# Editing a nanobody against Flavobacterium thioredoxin

The target is thioredoxin from Flavobacterium, or possibly one domain of it: MTKAEIDNYSSILLLISTERCSVCVALDQRLKPWIQEKFPNLEYRKIKLEDFPILRGDLMVFSAPVILLFQNGREVFRKAGVFSLEQTFEEINRSMMG

The starting nanobody, numbered sequentially like the target and not by an antibody scheme: DVQLVESGGGVVQPGGSLRLSCVASGYISSLVWAGWYRQAPGKEREKVAHIYGNGGIYYADSAKGRFTISRDESKNTVYLQMNSLRPEDTAAYYCRAYFYGSSRTYWGQGTLVTVSS

Predicted structure:
Amino acid sequence: MTKAEIDNYSSILLLISTERCSVCVALDQRLKPWIQEKFPNLEYRKIKLEDFPILRGDLMVFSAPVILLFQNGREVFRKAGVFSLEQTFEEINRSMMG
Amino acid sequence: DVQLVESGGGVVQPGGSLRLSCVASGYISSLVWAGWYRQAPGKEREKVAHIYGNGGIYYADSAKGRFTISRDESKNTVYLQMNSLRPEDTAAYYCRAYFYGSSRTYWGQGTLVTVSS
Repeated sequence: MTKAEIDNYSSILLLISTERCSVCVALDQRLKPWIQEKFPNLEYRKIKLEDFPILRGDLMVFSAPVILLFQNGREVFRKAGVFSLEQTFEEINRSMMG
Repeated sequence: DVQLVESGGGVVQPGGSLRLSCVASGYISSLVWAGWYRQAPGKEREKVAHIYGNGGIYYADSAKGRFTISRDESKNTVYLQMNSLRPEDTAAYYCRAYFYGSSRTYWGQGTLVTVSS
């Protein structure tokens, strides 16, 4: 996946992970079904940084987990470090409702 | 609970136009997104268009350039203006919406669109 491909989506949510991130696995297990239920038109992708080294600089992401929301090629929000899933769900809702 | 009611379907000739409406009623909070889906006989339901509360819009490739989604927030209504209709647009059209704080998304009952000579 490239930055140009990300920019082509009307909306996309990225979970940035690494090879051995157990927190990333737990986040994915909760995010994926929630997105499928509440935002069926929002593209969701889990990205291993090791697989896409150029994205590290293009997205300014240097660790995991990080959650990024893009709409029409623009970053709407990001969450990094310690964060709760409930706060993440809330921020996705607020960002998309305006 | 929220109720979605579609209207505006009917029978038109190829090249014709229809305007679909979806009115939300009941306990309504702020809109997160609303959209239109369609299902032709024997086919899977597919996305047509959606609009987010922040103004972001999506169109399926089959709808681009011919269909326009819009909303009137004051009337809790979402529209689908369908121009240059083709026989392959024949389907049941369904409204779907998600409201802030809701435990689920909501579907309307559907409105039939038939494009035939």

All structures and effects described here are computed predictions, and none has been verified by measurement.

## Threonine 105 to serine

The binder's Thr105, in CDR3, only grazes the target's Glu37 and Lys38. What happens when it becomes serine?

Result: Predicted affinity falls sharply, and the mutant cannot be placed reliably on the target. Such faint contacts do not explain the loss. Threonine's branched side chain may help hold CDR3 in shape. The starting design remains the running best.

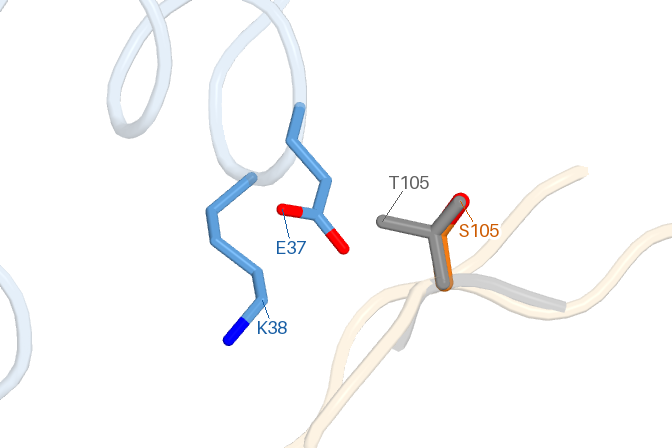
Threonine 105 to serine, laid onto the earlier pose near the target's Glu37 and Lys38, with the old side chain gray, the new one orange and target residues blue. In every panel, a dashed line is a polar contact in that particular model; the description keeps to bonds found in a majority of the models.

## Valine 32 to isoleucine

In CDR1, the binder's Val32 rests against the target's Phe39 and Met97. How does the slightly longer isoleucine fare?

Result: The edit is predicted to be beneficial and enters the running best. Ile32 keeps the contact with Phe39 and meets the target's Asn93 in place of Met97. The extra carbon probably fills this largely nonpolar patch better.

Elsewhere, the binder's Ser30 takes up contact with Met97, its Tyr58 meets the target's Asn41, and its Ser103 backbone hydrogen-bonds to the target's Lys38. The binder's Tyr52 loses its hydrogen bond to the target's Ser11.

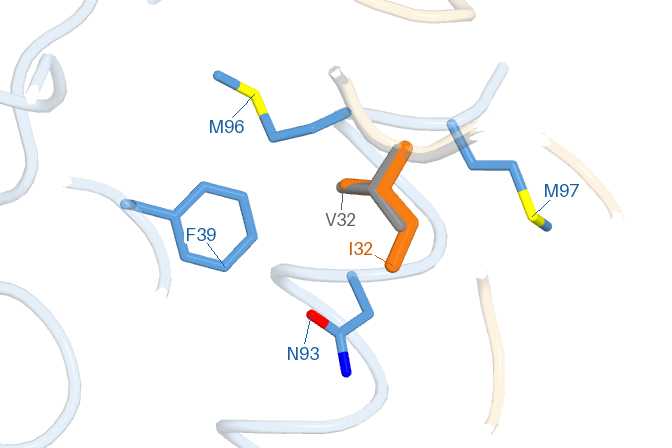
Valine 32 to isoleucine, with the target's Phe39, Asn93, Met96 and Met97.

## Histidine 50 to asparagine

The binder's His50, in CDR2, lies against Asn41 in a target loop. What does exchanging its ring for asparagine's amide do?

Result: Predicted affinity rises, and this mutant becomes the running best. Asn50 keeps the contact and adds a hydrogen bond to Asn41. Amides can both donate and accept hydrogen bonds, which may make them good partners here. The binder's Tyr37 also gains a hydrogen bond to Asn41, and its Trp33 settles against the target's Lys38.

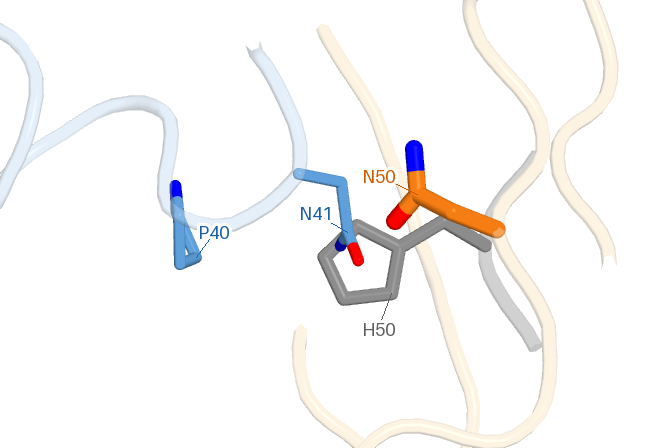
Histidine 50 to asparagine, beside the target's Pro40 and Asn41.

## Tyrosine 100 to serine

Tyr100, in the binder's CDR3, lies along a target helix, touching Glu90 and Met97 and hydrogen-bonding to Glu90. How does a small serine compare?

Result: The edit is predicted to be strongly deleterious and is dropped. Ser100 touches only Met97, so the ring's coverage of the helix is probably missed. Hydrogen bonds from the binder's Tyr37 and Asn54 to the target's Asn41 and Gln71 also disappear. New contacts from the binder's Arg96 and Thr105 do not compensate.

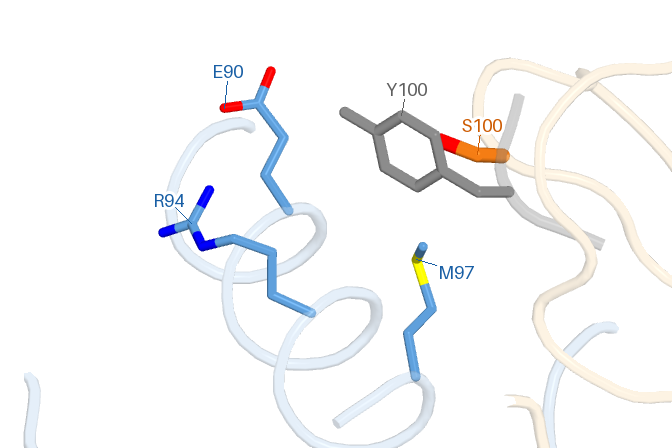
Tyrosine 100 to serine, with the target's Glu90, Arg94 and Met97.

## Tyrosine 100 to arginine

Arginine is long and positive, and the target's Glu90 is negative. What follows when it replaces the binder's Tyr100?

Result: This edit is predicted to impair binding severely, and tyrosine stays. No dependable complex emerges, so there is no evidence of a salt bridge. A flexible, charged chain may be a poor substitute for a flat ring, particularly with the target's positive Arg94 nearby.

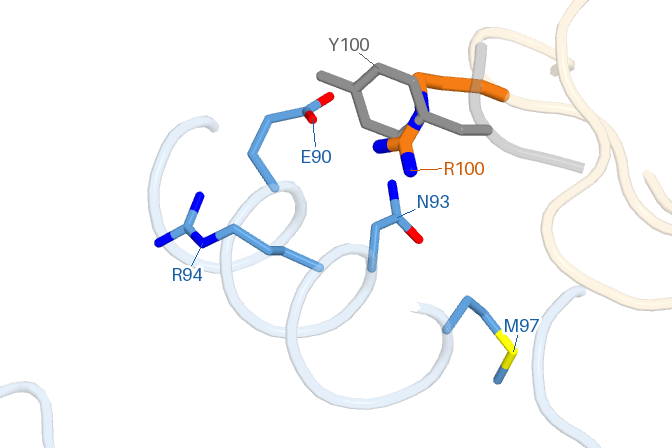
Tyrosine 100 to arginine, with the target's Glu90, Asn93, Arg94 and Met97.

## Glycine 56 to phenylalanine

The binder's Gly56, in CDR2, just brushes the target's Gln71 and Asn72. What is the effect of putting a phenylalanine there?

Result: Predicted affinity falls, so glycine is retained. Phe56 does lie against Gln71 and Asn72, but the binder's Tyr37 loses its hydrogen bond to the target's Asn41. A nonpolar ring may gain little from these polar neighbors, and the loop may need glycine's flexibility.

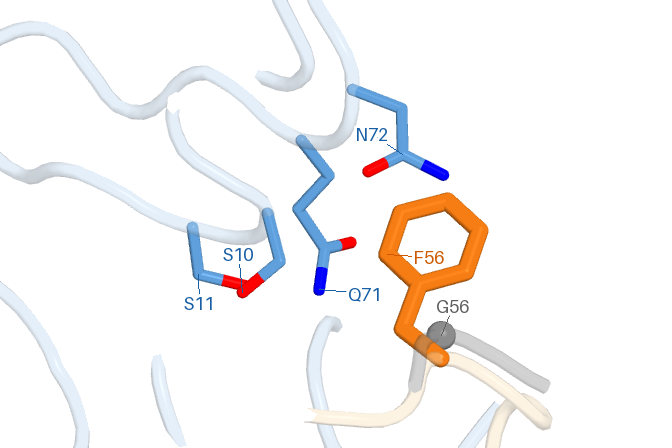
Glycine 56 to phenylalanine, near the target's Ser10, Ser11, Gln71 and Asn72.

## Arginine 96 to methionine

At the base of CDR3, the binder's Arg96 makes only glancing contact with the target's Glu37 and Pro40. How does uncharged methionine do in its place?

Result: The edit is predicted to be highly deleterious, leaving the binder's position uncertain, and Arg96 stays. Direct contacts explain little here. Arginine may offer a longer-range attraction to Glu37 or support the binder's own structure.

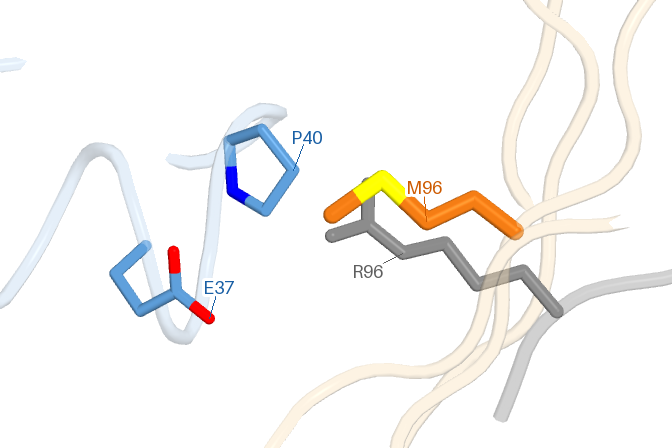
Arginine 96 to methionine in the binder, near the target's Glu37 and Pro40.

## Tyrosine 58 to isoleucine

The binder's Tyr58, in CDR2, touches the target's Ser10 and Asn41. What changes with isoleucine?

Result: The edit is predicted to be neutral, and the running best stands. Ile58 retains Asn41 but no longer reaches Ser10. The binder's Arg96 gains a hydrogen bond to the backbone of the target's Glu37, while the binder's Ser30, Tyr37 and Tyr98 give up interactions. The ring at position 58 appears dispensable.

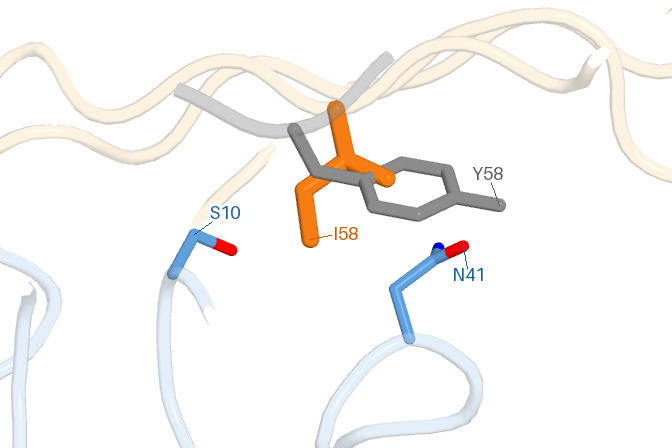
Tyrosine 58 to isoleucine, with the target's Ser10 and Asn41.

## Tyrosine 100 to aspartate

How does a short, negative side chain perform in place of the binder's Tyr100?

Result: Predicted affinity drops steeply, and the edit is discarded. Like serine, Asp100 touches only the target's Met97, and the same hydrogen bonds from the binder's Tyr37 and Asn54 vanish. Repulsion from the target's Glu90 could contribute, but the resemblance to uncharged serine points to the missing ring.

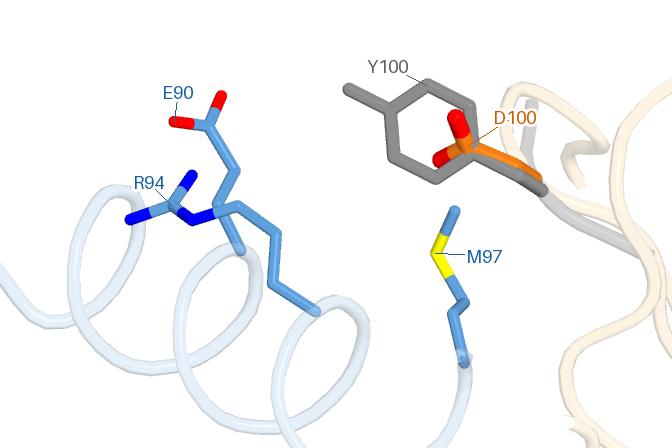
Tyrosine 100 to aspartate, with the target's Glu90, Arg94 and Met97.

## Serine 30 to tryptophan and glycine 53 to leucine

The binder's Ser30, in CDR1, touches the target's Met97, while its Gly53, in CDR2, forms a backbone-to-backbone hydrogen bond with the target's Met96. What happens when they become tryptophan and leucine together?

Result: The pair is predicted to impair binding greatly, and neither edit is kept. The mutant has no trustworthy placement. Added bulk may crowd the end of the target's helix, but the effect cannot be assigned to either edit alone.

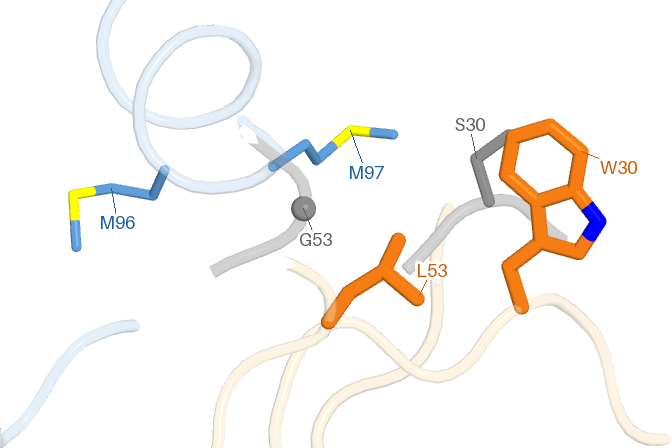
Serine 30 to tryptophan and glycine 53 to leucine, with the target's Met96 and Met97.

## Glycine 53 to glutamate

With Ser30 left alone, what does glutamate do in place of the binder's Gly53?

Result: The edit is predicted to be strongly deleterious, again with no reliable complex, and glycine remains. Having no side chain probably lets Gly53 bring its backbone close to that of the target's Met96. Leucine could have obstructed the same approach, though it was never tried alone.

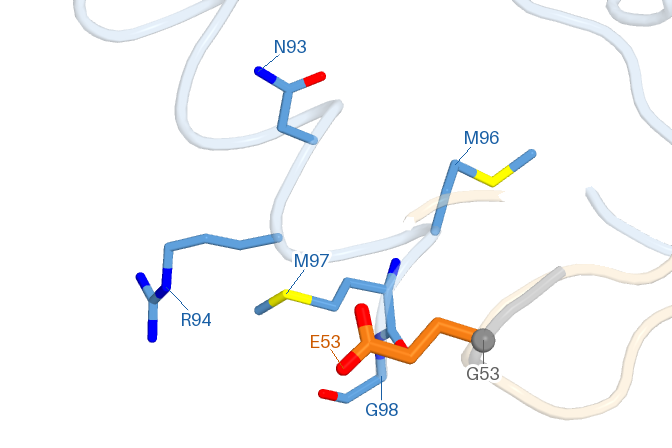
Glycine 53 to glutamate, laid onto the earlier pose near the target's Asn93, Arg94, Met96, Met97 and Gly98.

## Serine 30 to glycine

What comes of removing the side chain of the binder's Ser30?

Result: Predicted affinity is essentially unchanged, as is the running best. Gly30 only skims the target's Met97, which serine rested against, so that contact seems to contribute little.

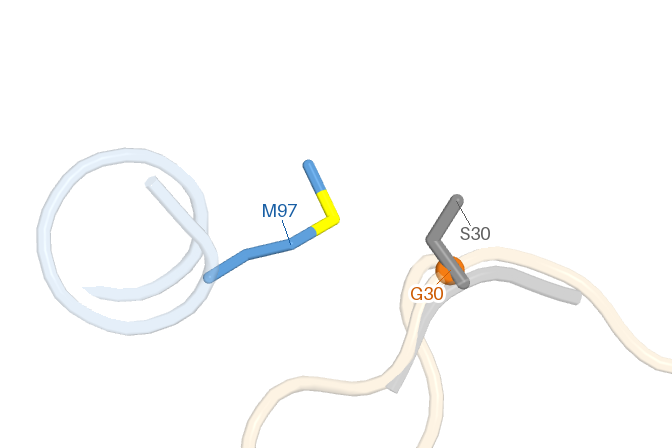
Serine 30 to glycine, beside the target's Met97.

## Leucine 31 to phenylalanine

The binder's Leu31, in CDR1, is at the very edge of contact with the target's Met97. How does phenylalanine compare?

Result: This edit is predicted to be neutral and is not carried forward. Phe31 hardly reaches Met97 either, suggesting that the position lies mostly outside the interface. Contact with the target's Asn93 shifts from the binder's Tyr98 to its Tyr100.

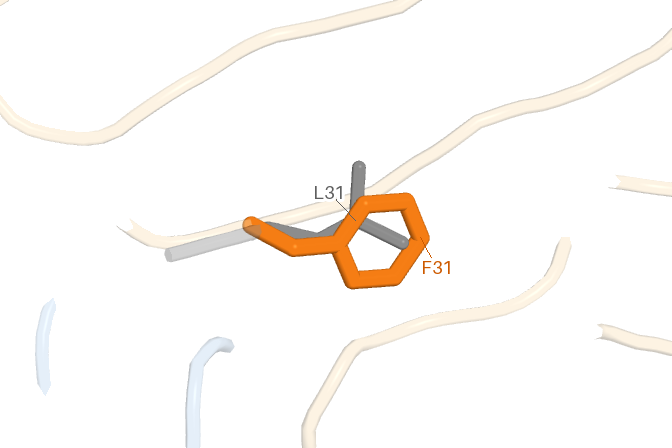
Leucine 31 to phenylalanine, with no target residue close enough to be drawn.

## Tyrosine 100 to phenylalanine

Phenylalanine keeps the ring of the binder's Tyr100 but lacks its hydroxyl. What does that do to the design?

Result: Predicted affinity holds about steady, and the running best keeps tyrosine. Phe100 loses the hydrogen bond to the target's Glu90 and lies against Asn93, Arg94 and Met97 on the same helix. The hydrogen bond therefore seems optional as long as a ring covers this surface.

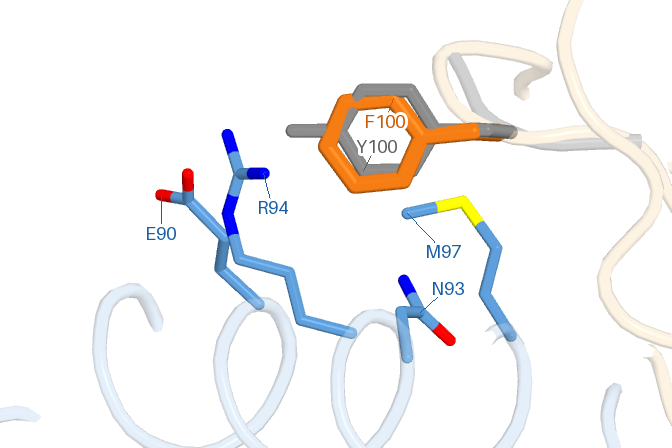
Tyrosine 100 to phenylalanine, with the target's Glu90, Asn93, Arg94 and Met97.

## Tyrosine 100 to valine

Valine is nonpolar like phenylalanine, but short and branched. How does it fare at the binder's position 100?

Result: A large fall in predicted affinity rules it out, and the mutant's placement is unresolved. Nonpolar character alone is apparently insufficient. Taken together, the substitutions here suggest a need for the reach and flat face of an aromatic ring.

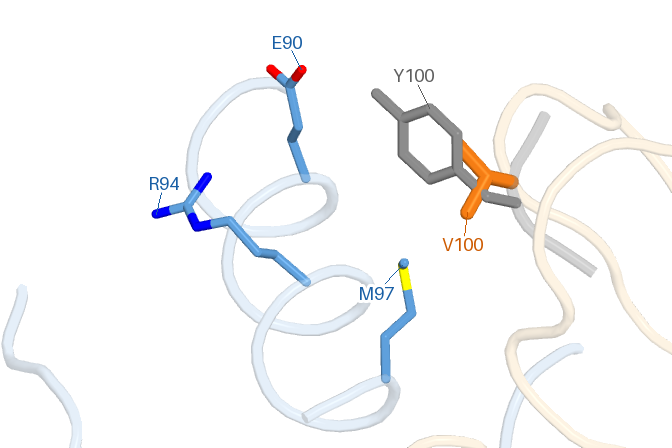
Tyrosine 100 to valine, with the target's Glu90, Arg94 and Met97.

## Serine 30 to aspartate

What is the effect of a negative charge at the binder's position 30?

Result: The edit is predicted to be neutral, so serine stays. Asp30 rests against the target's Met97 much as serine does. Along with the glycine mutant, this suggests that the position accepts a range of small residues.

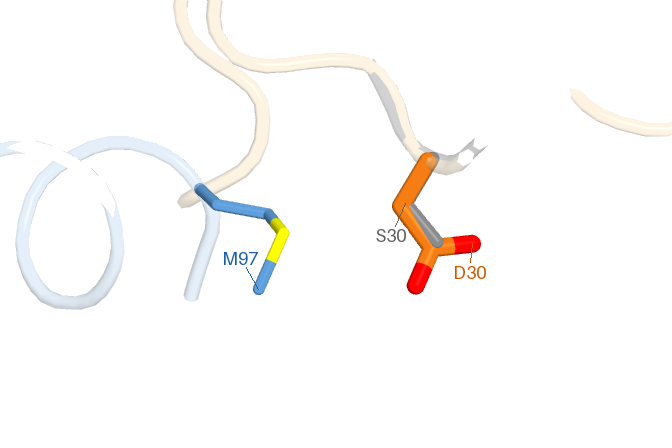
Serine 30 to aspartate, beside the target's Met97.

## Asparagine 54 to phenylalanine and tyrosine 58 to isoleucine

In CDR2, the binder's Asn54 hydrogen-bonds to the target's Gln71 and the backbone of Ser95. It also touches the target's Met96 and pairs backbone to backbone with Met96 and Met97. What happens when it becomes phenylalanine and the binder's Tyr58 becomes isoleucine?

Result: The combination is predicted to improve binding, and both edits enter the running best. Phe54 gives up the bonds to Gln71 and Ser95 but keeps the backbone pairing, and its ring nestles against the target's Ser11, Gln71 and Met96. Ile58 again touches the target's Asn41 without reaching Ser10.

The binder's Ile32 gains contact with Met96, while its Tyr52 leaves the target's Phe39 and hydrogen-bonds to the backbone of Asn41 and Leu42. Since Ile58 alone was neutral, Phe54 is the likelier source of the gain, perhaps by burying more surface, though it may depend on Ile58.

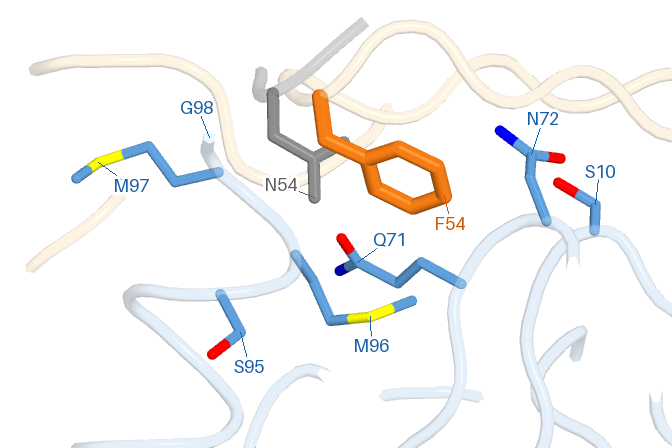
Asparagine 54 to phenylalanine, with the target's Gln71, Ser95, Met96 and Met97.

## Phenylalanine 54 to valine

How does the smaller, branched valine do in place of the binder's Phe54?

Result: The edit is predicted to be severely deleterious, with no credible placement on the target, so Phe54 stays. Size alone is an unlikely reason, since the small asparagine was workable. Valine offers neither an amide's hydrogen bonds nor a ring's broad contact, and its branching may strain the backbone where it pairs with the target's Met96 and Met97.

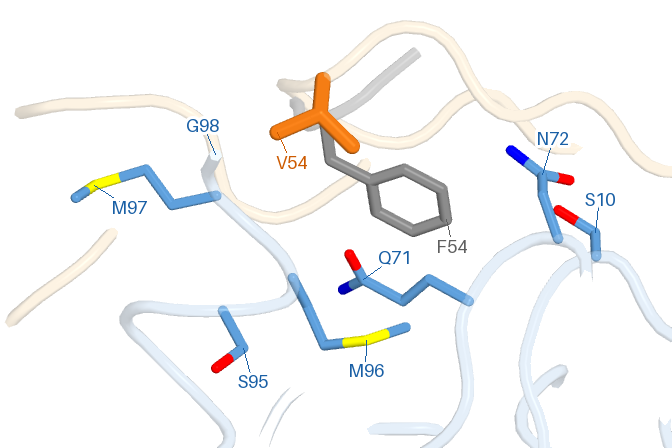
Phenylalanine 54 to valine, laid onto the earlier pose near the target's Gln71, Ser95, Met96 and Met97.

## The overall best design

The best design carries valine 32 to isoleucine, histidine 50 to asparagine, asparagine 54 to phenylalanine and tyrosine 58 to isoleucine. Its predicted affinity is far above the starting design's, and its interface is modelled with confidence.

Its sequence is: DVQLVESGGGVVQPGGSLRLSCVASGYISSLIWAGWYRQAPGKEREKVANIYGFGGIIYADSAKGRFTISRDESKNTVYLQMNSLRPEDTAAYYCRAYFYGSSRTYWGQGTLVTVSS

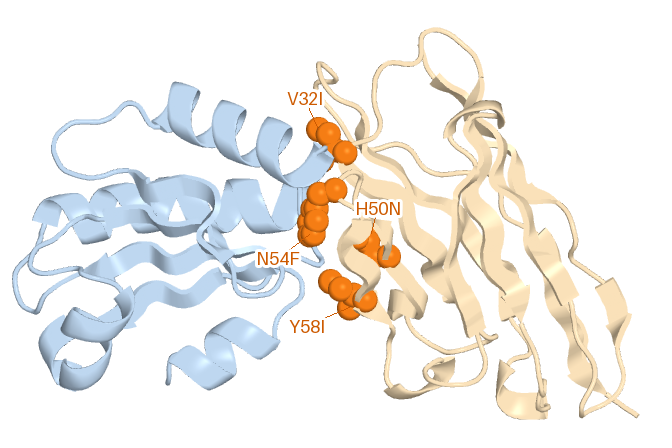
The final complex, with the target pale blue, the binder pale orange and the side chains that differ from the start as orange spheres.

## What this target wants from a binder

Along the target's helix from Glu90 to Met97, the predictions favor aromatic cover, with tyrosine or phenylalanine at binder position 100. Beside it, the binder's Tyr98 and the nonpolar Ile32 bridge the target's Asn93 and Phe39. At the helix's end, they favor backbone pairing with the target's Met96 and Met97, using glycine at binder position 53 and phenylalanine at 54.

Around the target's Lys38 to Leu42, the predictions favor hydrogen-bonding partners, notably asparagine at binder position 50. The binder's Trp33, Tyr37, Lys47 and Tyr52 also bond to this stretch, although they were never varied.

Binder positions 30, 31 and 58 tolerate the single edits tried. The predictions argue against small or charged residues at 100, valine at 54, and adding side chains at Gly53 or Gly56. They also favor keeping the binder's Arg96 and Thr105, which appear important despite scarcely touching the target.